# Side-chain preferences of a nanobody modelled against ATP synthase subunit epsilon

The target was the F0F1 ATP synthase subunit epsilon of Peptacetobacter hominis: MKGGEIMRDSLHVKIMTPDRIFFEGESESVTVKTGGGDRQILLNRRPFSSKINPGIVKLKIDGKEKKLATAGGFINTEYKSVTIVTHYATWETEQA

The starting binder was a nanobody of 112 residues: EVQLVESGGGLVQAGGSLRLSCVASGIILSDFATAWYRQPPGNERDWVATILRDETDYADSVKGRFTVSRDNAKNTLYLQMNSLEPEDTATYYCWDFDKRIWGQGTLVTVSS

The two are predicted to dock like this:
């Protein structure tokens, strides 16, 4: 058995800033803001790349939605992976 | 070995122009996102511009004055800087998001 095998129903997501990998992990989906509106990325969809607008990026991890804010940037997708590059990202927490 | 080498910096008077180059080896710049950052004296490193494929984005402070581009045949990223201001004085760095490496930087000094 090969180590590191990923669940078939999840995307490998990497969100990068210049100083670090902000997040790397598995997600069921990724939603980003584009010029044409929100776009949801799912497993095994056609690859694309696009500029993303400043705003909220949504991940679905272990059945729970996680949100982070970015200053915009770029998204690149493959069939089983998503990479977001941005110059600034922060988790959206403590919304009281 | 993966390397990014910036060049083209120097002393220029306000209103002038410079073109910076970032030559890559050990990676192919056209396959992923590459960016320019700058570090003004005594300050933190600031984002300037990013290119991914044919898409570009710029910091508000440089929009309309700076243009990022890439020559795939030369595996080189460029930053064309026009209408330079003293506030543009900084060490300019090339950054590759895939390999997560910086170049050594090239100093740009804009005099009044």
């Amino acid at each position: 058995m090969k180590g590191g095998e990923i669940m078939r129903d999840s995307l490998h997501v990497k969100i990068m800033t210049p100083d670090r990998i902000f997040f790397e992990g598995e997600s069921e989906s990724v939603t980003v803001k584009t010029g044409g509106g929100d776009r949801q990325i799912l497993l095994n969809r056609r690859p694309f790349s696009s500029k993303i607008n400043p705003g909220i990026v949504k991940l679905k991890i272990d059945g729970k939605e996680k949100k982070l804010a970015t200053a915009g940037g770029f998204i690149n997708t493959e069939y089983k992976s998503v990479t977001i590059v941005t110059h600034y990202a922060t988790w959206e927490t403590e919304q009281a | 070995e993966v390397q990014l080498v910036e060049s083209g910096g120097g002393l220029v008077q306000a209103g002038g122009s410079l073109r910076l180059s970032c030559v890559a080896s050990g990676i192919i710049l056209s396959d992923f996102a590459t960016a320019w950052y700058r570090q003004p004296p005594g300050n933190e490193r600031d984002w300037v511009a990013t290119i991914l494929r044919d898409e570009t984005d710029y910091a508000d402070s440089v929009k309309g004055r700076f243009t990022v581009s890439r020559d795939n045949a030369k595996n080189t990223l460029y930053l064309q800087m026009n209408s330079l201001e003293p506030e543009d004085t900084a060490t300019y760095y090339c950054w590759d998001f895939d390999k997560r490496i910086w170049g050594q930087g090239t100093l740009v000094t804009v005099s009044s």

All structures and binding effects described here were computed, and none was measured. Residues are numbered sequentially along each chain, without an antibody numbering scheme.

The site lay mostly on the target's strands and adjoining loops. Initially, binder residues Y37, W95, F97 and W102 gathered around target P18, while F32 and F97 touched target V85. The binder's CDR2 covered target F74 and reached K51, its R100 lay against M16, and its W47 met H87.

Each step mutated the template, the best design up to that point, and was compared with it. Mutations were carried forward only when a variant became the new template.

## 1. A33->Y

The upshot of A33->Y was poorer predicted binding. Binder A33, in CDR1, had only grazed target V85. With tyrosine there, the complex could not be modelled with confidence. The position may have lacked room for a large ring.

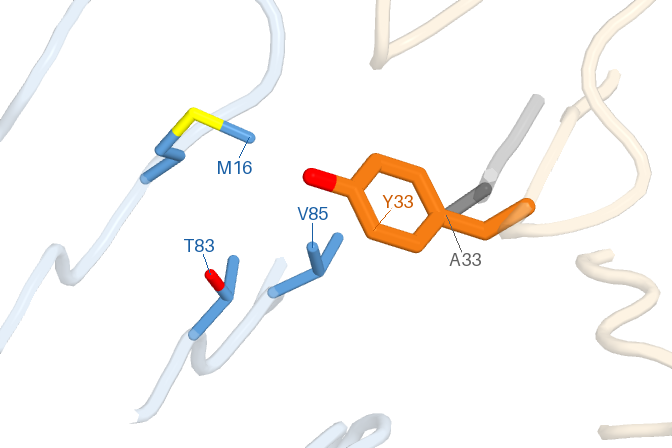
Binder mutation A33->Y near target M16, T83 and V85, with the old side chain in gray, the new one in orange and target residues in blue. Here and below, any dashes link polar atoms that lie close in one sampled model; the text follows the consensus of the predictions, so the two can differ.

## 2. F97->L

The F97->L variant was expected to bind far more weakly than the template. In CDR3, F97 had rested against target P18 and V85, whereas the leucine variant yielded no reliable complex. Both residues are hydrophobic, which suggested that the size or flat shape of the ring mattered.

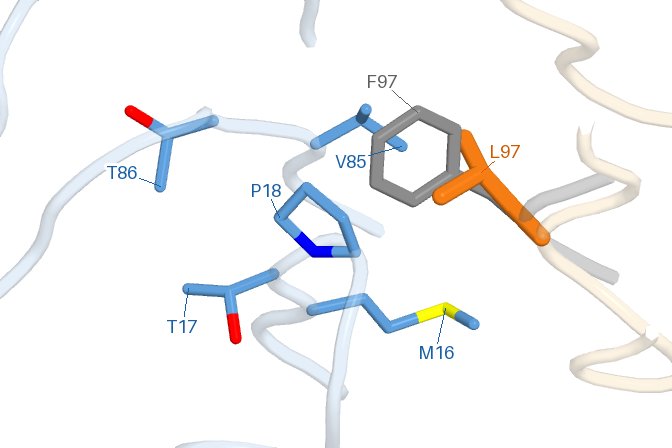
F97->L beside target M16, T17, P18, V85 and T86.

## 3. R100->W

With R100->W on the binder, predicted affinity roughly matched that of the template. The CDR3 arginine had touched target M16, and tryptophan extended this packing to R20 and I21. The broader contact brought no evident advantage, and arginine was retained.

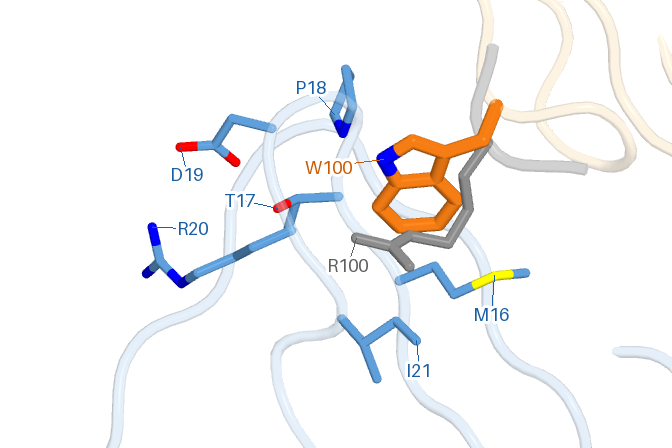
R100->W alongside the target stretch from M16 to I21.

## 4. D57->V

Relative to the template, predicted binding deteriorated with D57->V. Binder D57, in CDR2, had lain against target K51 and formed a salt bridge with it. Valine cannot pair with a lysine's positive charge, which plausibly explains why no dependable binding arrangement emerged.

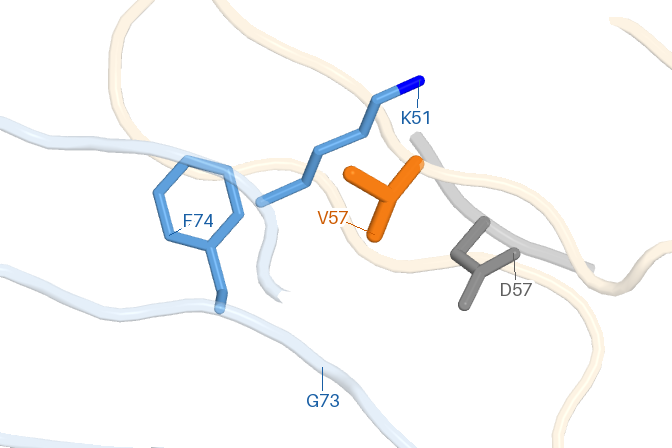
D57->V near target K51, G73 and F74.

## 5. E55->M

In the case of E55->M, predicted binding improved, and the variant became the template. The CDR2 glutamate had touched only target F74; methionine kept that contact and also reached S49 and S50. A flexible, uncharged chain probably suited the aromatic surface better than a carboxylate, which is costly to withdraw from water.

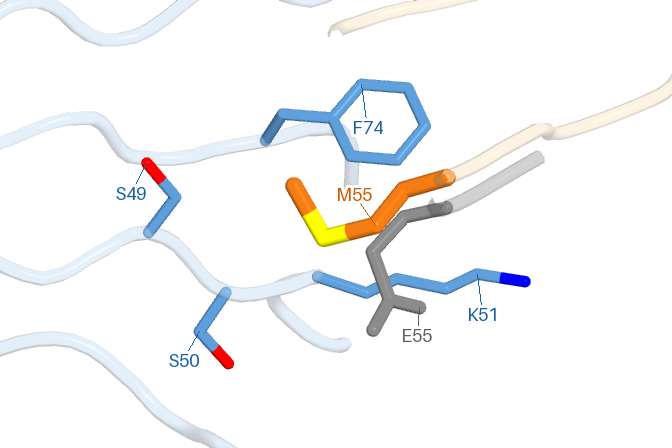
E55->M with target S49, S50, K51 and F74.

## 6. R100->N

The sequence containing R100->N bound more loosely in the model. In the updated template, R100 packed against target M16, R20 and I21 and hydrogen-bonded to the backbone of T17, P18 and R20. Asparagine, apparently too short to bridge the gap, held no lasting contact. Binder F97 also lost its contact with target P18.

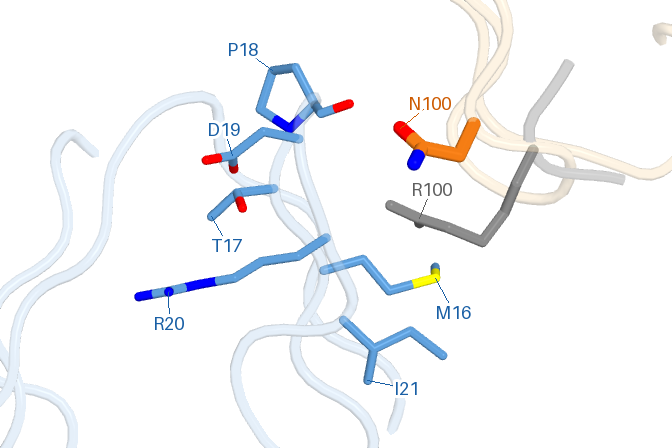
R100->N next to target residues M16 through I21.

## 7. R53->S

The result for R53->S was essentially unchanged predicted binding. Binder R53, in CDR2, had formed a hydrogen bond to target S49, while serine made no persistent contact. That bond seemed to contribute little, perhaps because water could replace it.

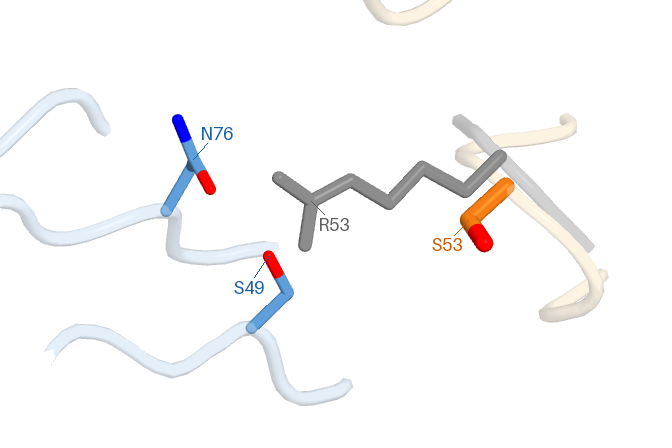
R53->S near target S49 and N76.

## 8. L52->I

The L52->I variant was predicted to show much weaker binding than the template. Both side chains at this CDR2 position packed against target F74, so the contacts did not explain the loss. Isoleucine branches closer to the backbone and may have fitted the local conformation poorly.

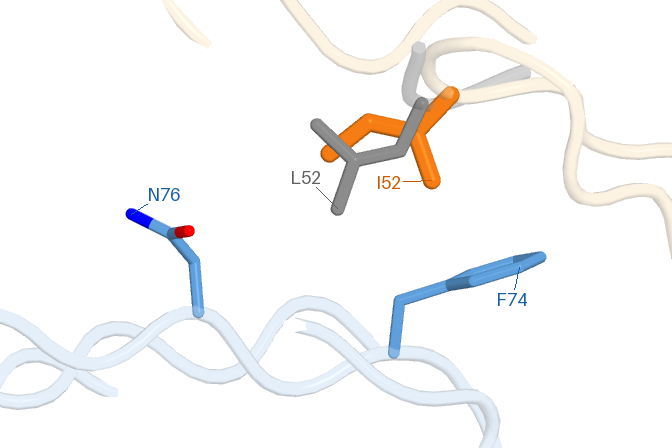
L52->I beside target F74 and N76.

## 9. T50->D, L52->Y and R53->S

With T50->D, L52->Y and R53->S together in CDR2, computed affinity stayed near that of the template, which was kept. Aspartate still touched target F74, and tyrosine reached N76 as well as F74. Serine again gave up the bond to target S49, and binder D57 lost its packing against F74. Since R53->S alone had been neutral, the other two mutations were probably either mild or mutually offsetting.

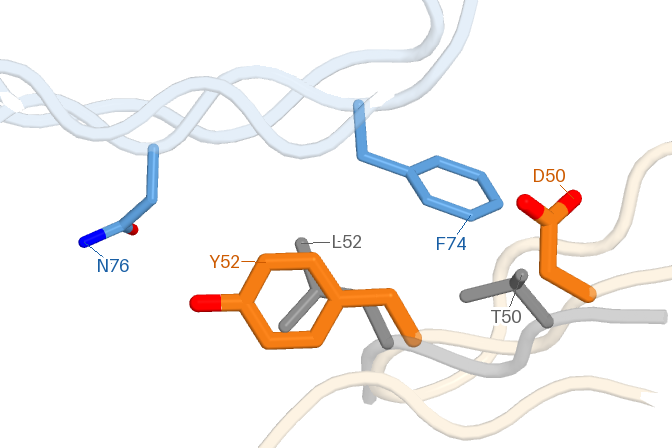
L52->Y and T50->D around target F74 and N76.

## 10. R100->M

Relative to the template, predicted binding improved with R100->M, which was carried forward. Methionine preserved the packing against target M16, R20 and I21 but gave up arginine's backbone hydrogen bonds. Binder W95 and W102 gained contact with target D19, including a hydrogen bond from W102, while F97 lost P18.

Taken with the tryptophan and asparagine results, this suggested that the position needed reach more than charge. A slender, neutral chain may have fitted best beside the positive target R20.

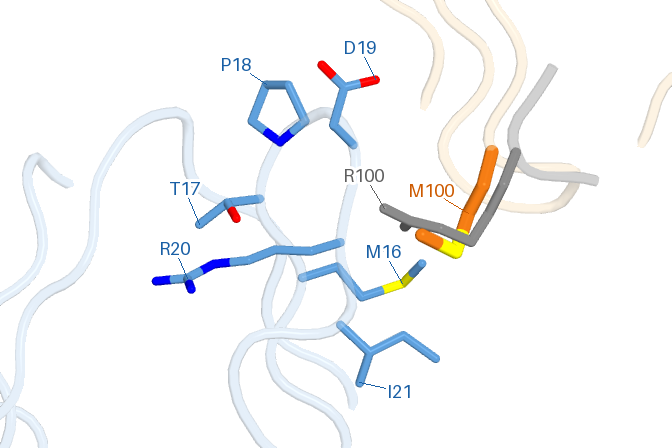
R100->M against the target segment from M16 to I21.

## 11. T56->I, W95->M and F97->V

As for the combination of T56->I, W95->M and F97->V, predicted binding suffered greatly. Binder T56, in CDR2, had made a backbone hydrogen bond with target K51, whereas isoleucine only brushed K51 and F74. In CDR3, methionine kept target P18 but lost D19, and valine kept V85 but lost M16 and T17.

Binder F32 also parted from target T83 and V85, and W102 lost its bond to D19. Removing two aromatic rings probably loosened this region, although no single mutation could be blamed.

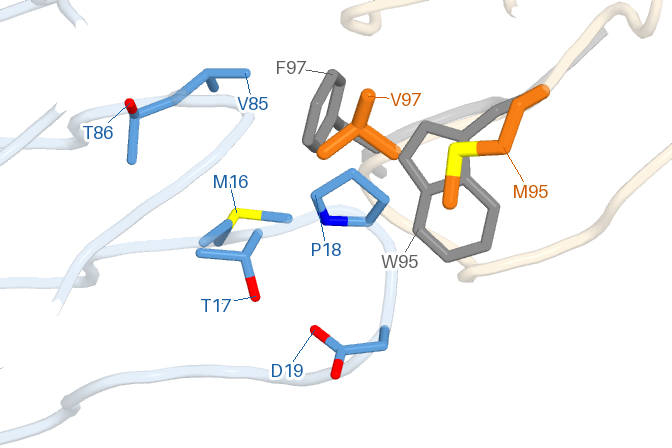
F97->V and W95->M near target M16, T17, P18, D19, V85 and T86.

## 12. D57->Y

The sequence containing D57->Y was predicted to bind far more loosely. Aspartate had touched target K51 and F74 and paired with the lysine's charge; the tyrosine variant gave no trustworthy complex. Both a small and a large uncharged replacement had now fared poorly, pointing to the importance of the salt bridge.

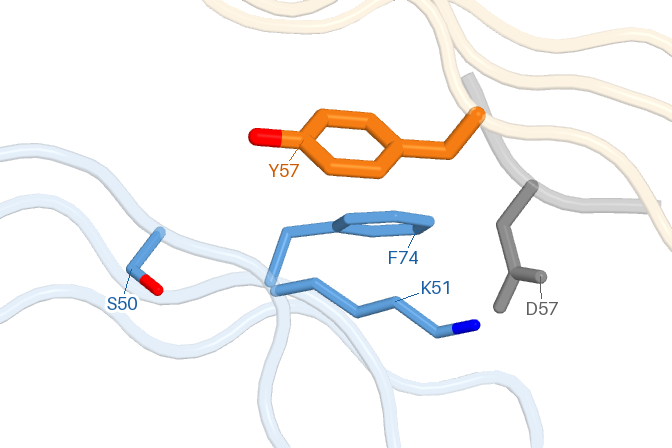
D57->Y beside target S50, K51 and F74.

## 13. F32->Y

The effect of F32->Y was a decline in predicted binding. In CDR1, F32 had nestled against target M16, T83 and V85, but tyrosine sustained none of these contacts. Its hydroxyl may have been too bulky or too polar for this largely hydrophobic patch.

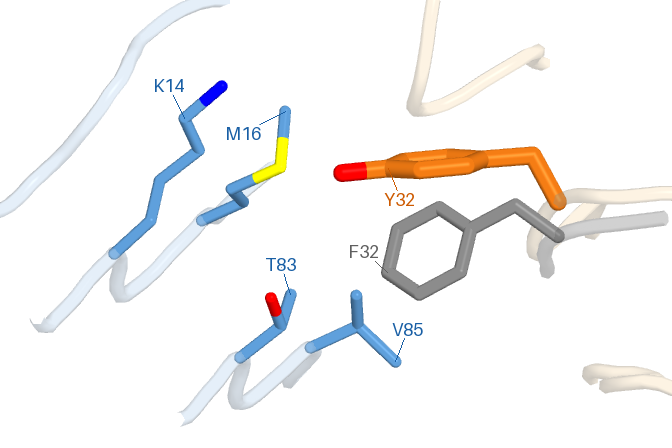
F32->Y near target K14, M16, T83 and V85.

## 14. F97->Y

The F97->Y variant was expected to bind more strongly, and it became the template. Tyrosine retained phenylalanine's packing against target M16, T17 and V85 and added a hydrogen bond to the backbone of T86. The same hydroxyl addition that had been unfavorable at binder position 32 probably helped here because it found a polar partner.

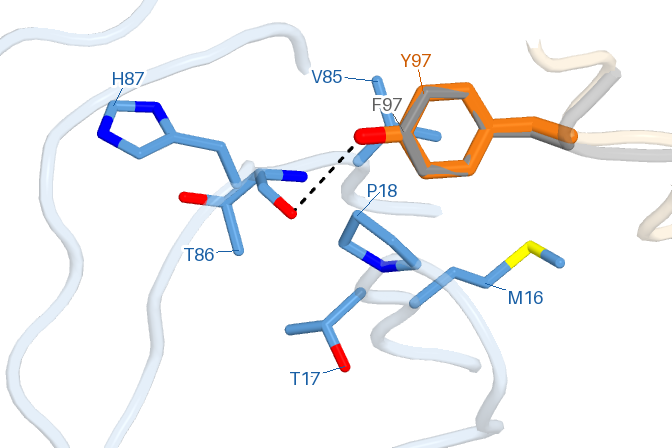
F97->Y among target M16, T17, P18, V85, T86 and H87.

## 15. Y97->M

With Y97->M on the binder, predicted affinity fell sharply. Methionine touched target M16, T83 and V85 but lost T17 and the bond to T86. As in step 11, binder F32 left target T83 and V85, and W102 lost its bond to D19. The ring at position 97 thus appeared to support neighboring contacts as well as its own.

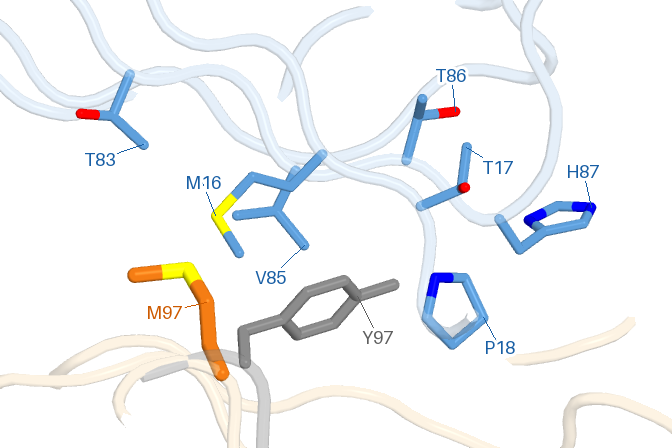
Y97->M with target M16, T17, P18, T83, V85, T86 and H87.

## 16. T50->I, R53->V and Y97->F

When T50->I, R53->V and Y97->F were combined, predicted binding deteriorated greatly. Isoleucine touched target F74 as threonine had, while valine lost arginine's hydrogen bonds to target S49 and N76. Phenylalanine kept the ring's packing but lacked the bond to target T86. Reversing step 14 presumably explained part of the loss, but the shares of the two CDR2 mutations could not be separated.

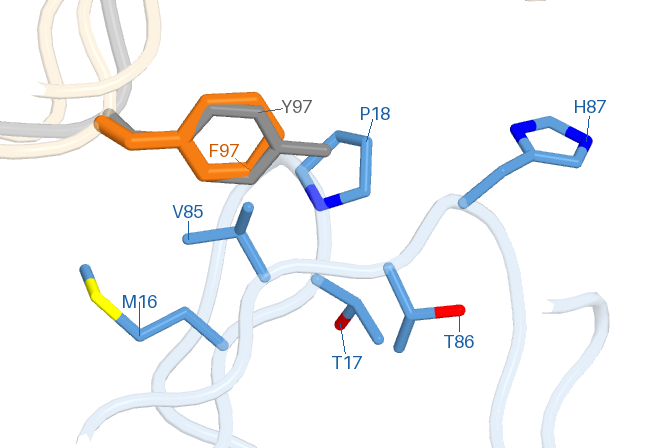
Y97->F beside target M16, T17, P18, V85, T86 and H87.

## 17. D31->R

In the case of D31->R, predicted binding was largely unaffected, and the template stood. Neither side chain at this CDR1 position engaged the target consistently, which probably explains why reversing the charge mattered so little.

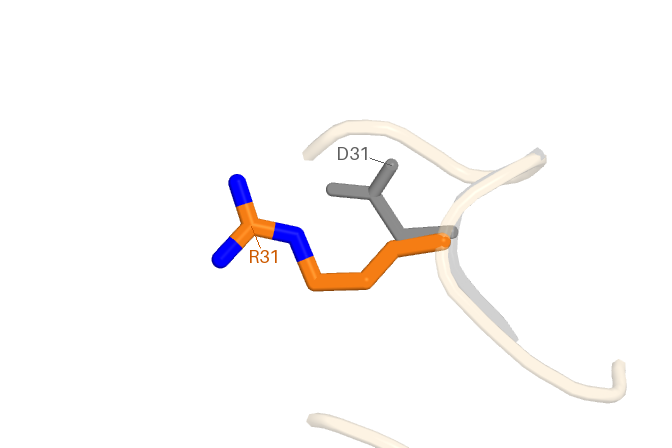
D31->R, with no target residue close enough to be drawn.

## 18. D31->R, F32->L and L52->F

The sequence containing D31->R, F32->L and L52->F bound more tightly in the model and became the template. Arginine again stayed clear of the target. Leucine at binder position 32 kept target T83 and V85 while giving up M16, and phenylalanine at 52 added N76 to the existing contact with F74.

Because D31->R alone had been neutral, the gain likely came from one or both hydrophobic mutations. A ring could offer target F74 a broader surface, but neither mutation was tested alone.

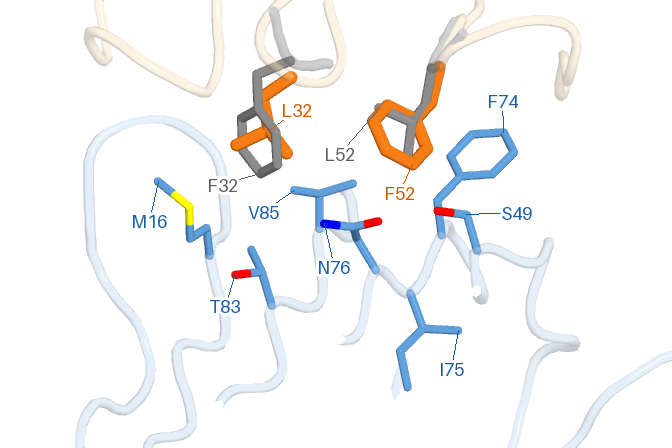
F32->L and L52->F with target M16, S49, F74, I75, N76, T83 and V85.

## 19. L32->E, F52->Y and Y97->N

The outcome of L32->E, F52->Y and Y97->N was far poorer predicted binding. Glutamate lost target T83 and V85, whereas tyrosine at 52 preserved the contacts with F74 and N76. Asparagine retained only target M16, losing T17, V85 and the bond to T86, and binder W102 lost its bond to D19. Replacing the hydrophobic cover over V85 with polar groups was a likely cause, though individual effects remained unresolved.

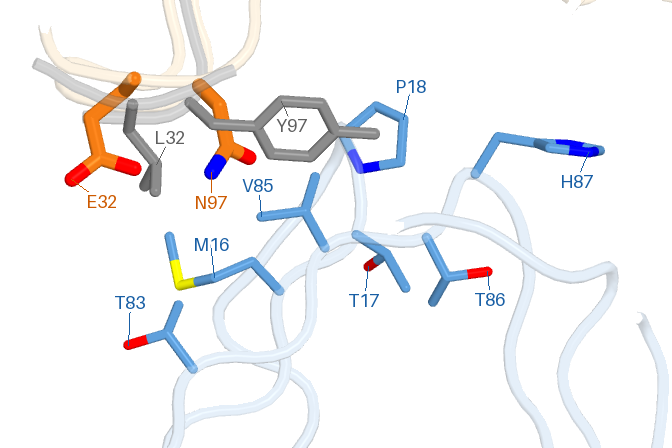
Y97->N and L32->E near target M16, T17, P18, T83, V85, T86 and H87.

## The resulting design and the target's preferences

The best design overall came from step 18 and carried D31->R, F32->L, L52->F, E55->M, F97->Y and R100->M. Its interface was modelled with confidence, and it was predicted to bind far better than the starting nanobody.

Its sequence was: EVQLVESGGGLVQAGGSLRLSCVASGIILSRLATAWYRQPPGNERDWVATIFRDMTDYADSVKGRFTVSRDNAKNTLYLQMNSLEPEDTATYYCWDYDKMIWGQGTLVTVSS

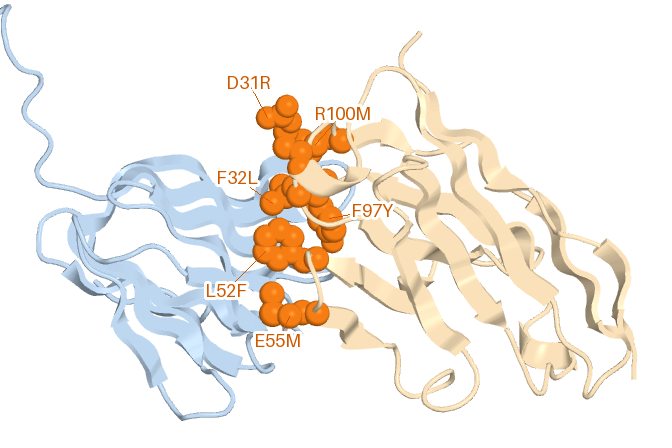
The whole final complex, with the target in pale blue, the binder in pale orange and side chains that differ from the start as orange spheres.

Around target M16 and V85, the predictions favored an aromatic residue at binder position 97, preferably tyrosine for its bond to the T86 backbone. Beside it they favored a nonpolar leucine or phenylalanine at 32. At binder position 100, methionine best suited the stretch from target M16 to I21. Binder Y37, W95 and W102 surrounded target P18, with W102 also bonding to D19, and W47 met H87, although none of these was tested individually.

Around target F74, the predictions favored methionine at binder position 55 and an aspartate at 57 to pair with K51. The best design also had phenylalanine at 52 and the original threonine at 50. Binder positions 31 and 53 tolerated the single substitutions tried.

The predictions argued against tyrosine at binder positions 32 and 33, isoleucine at 52, a short polar residue at 100, removal of the charge at 57 and, most consistently, loss of the aromatic ring at 97.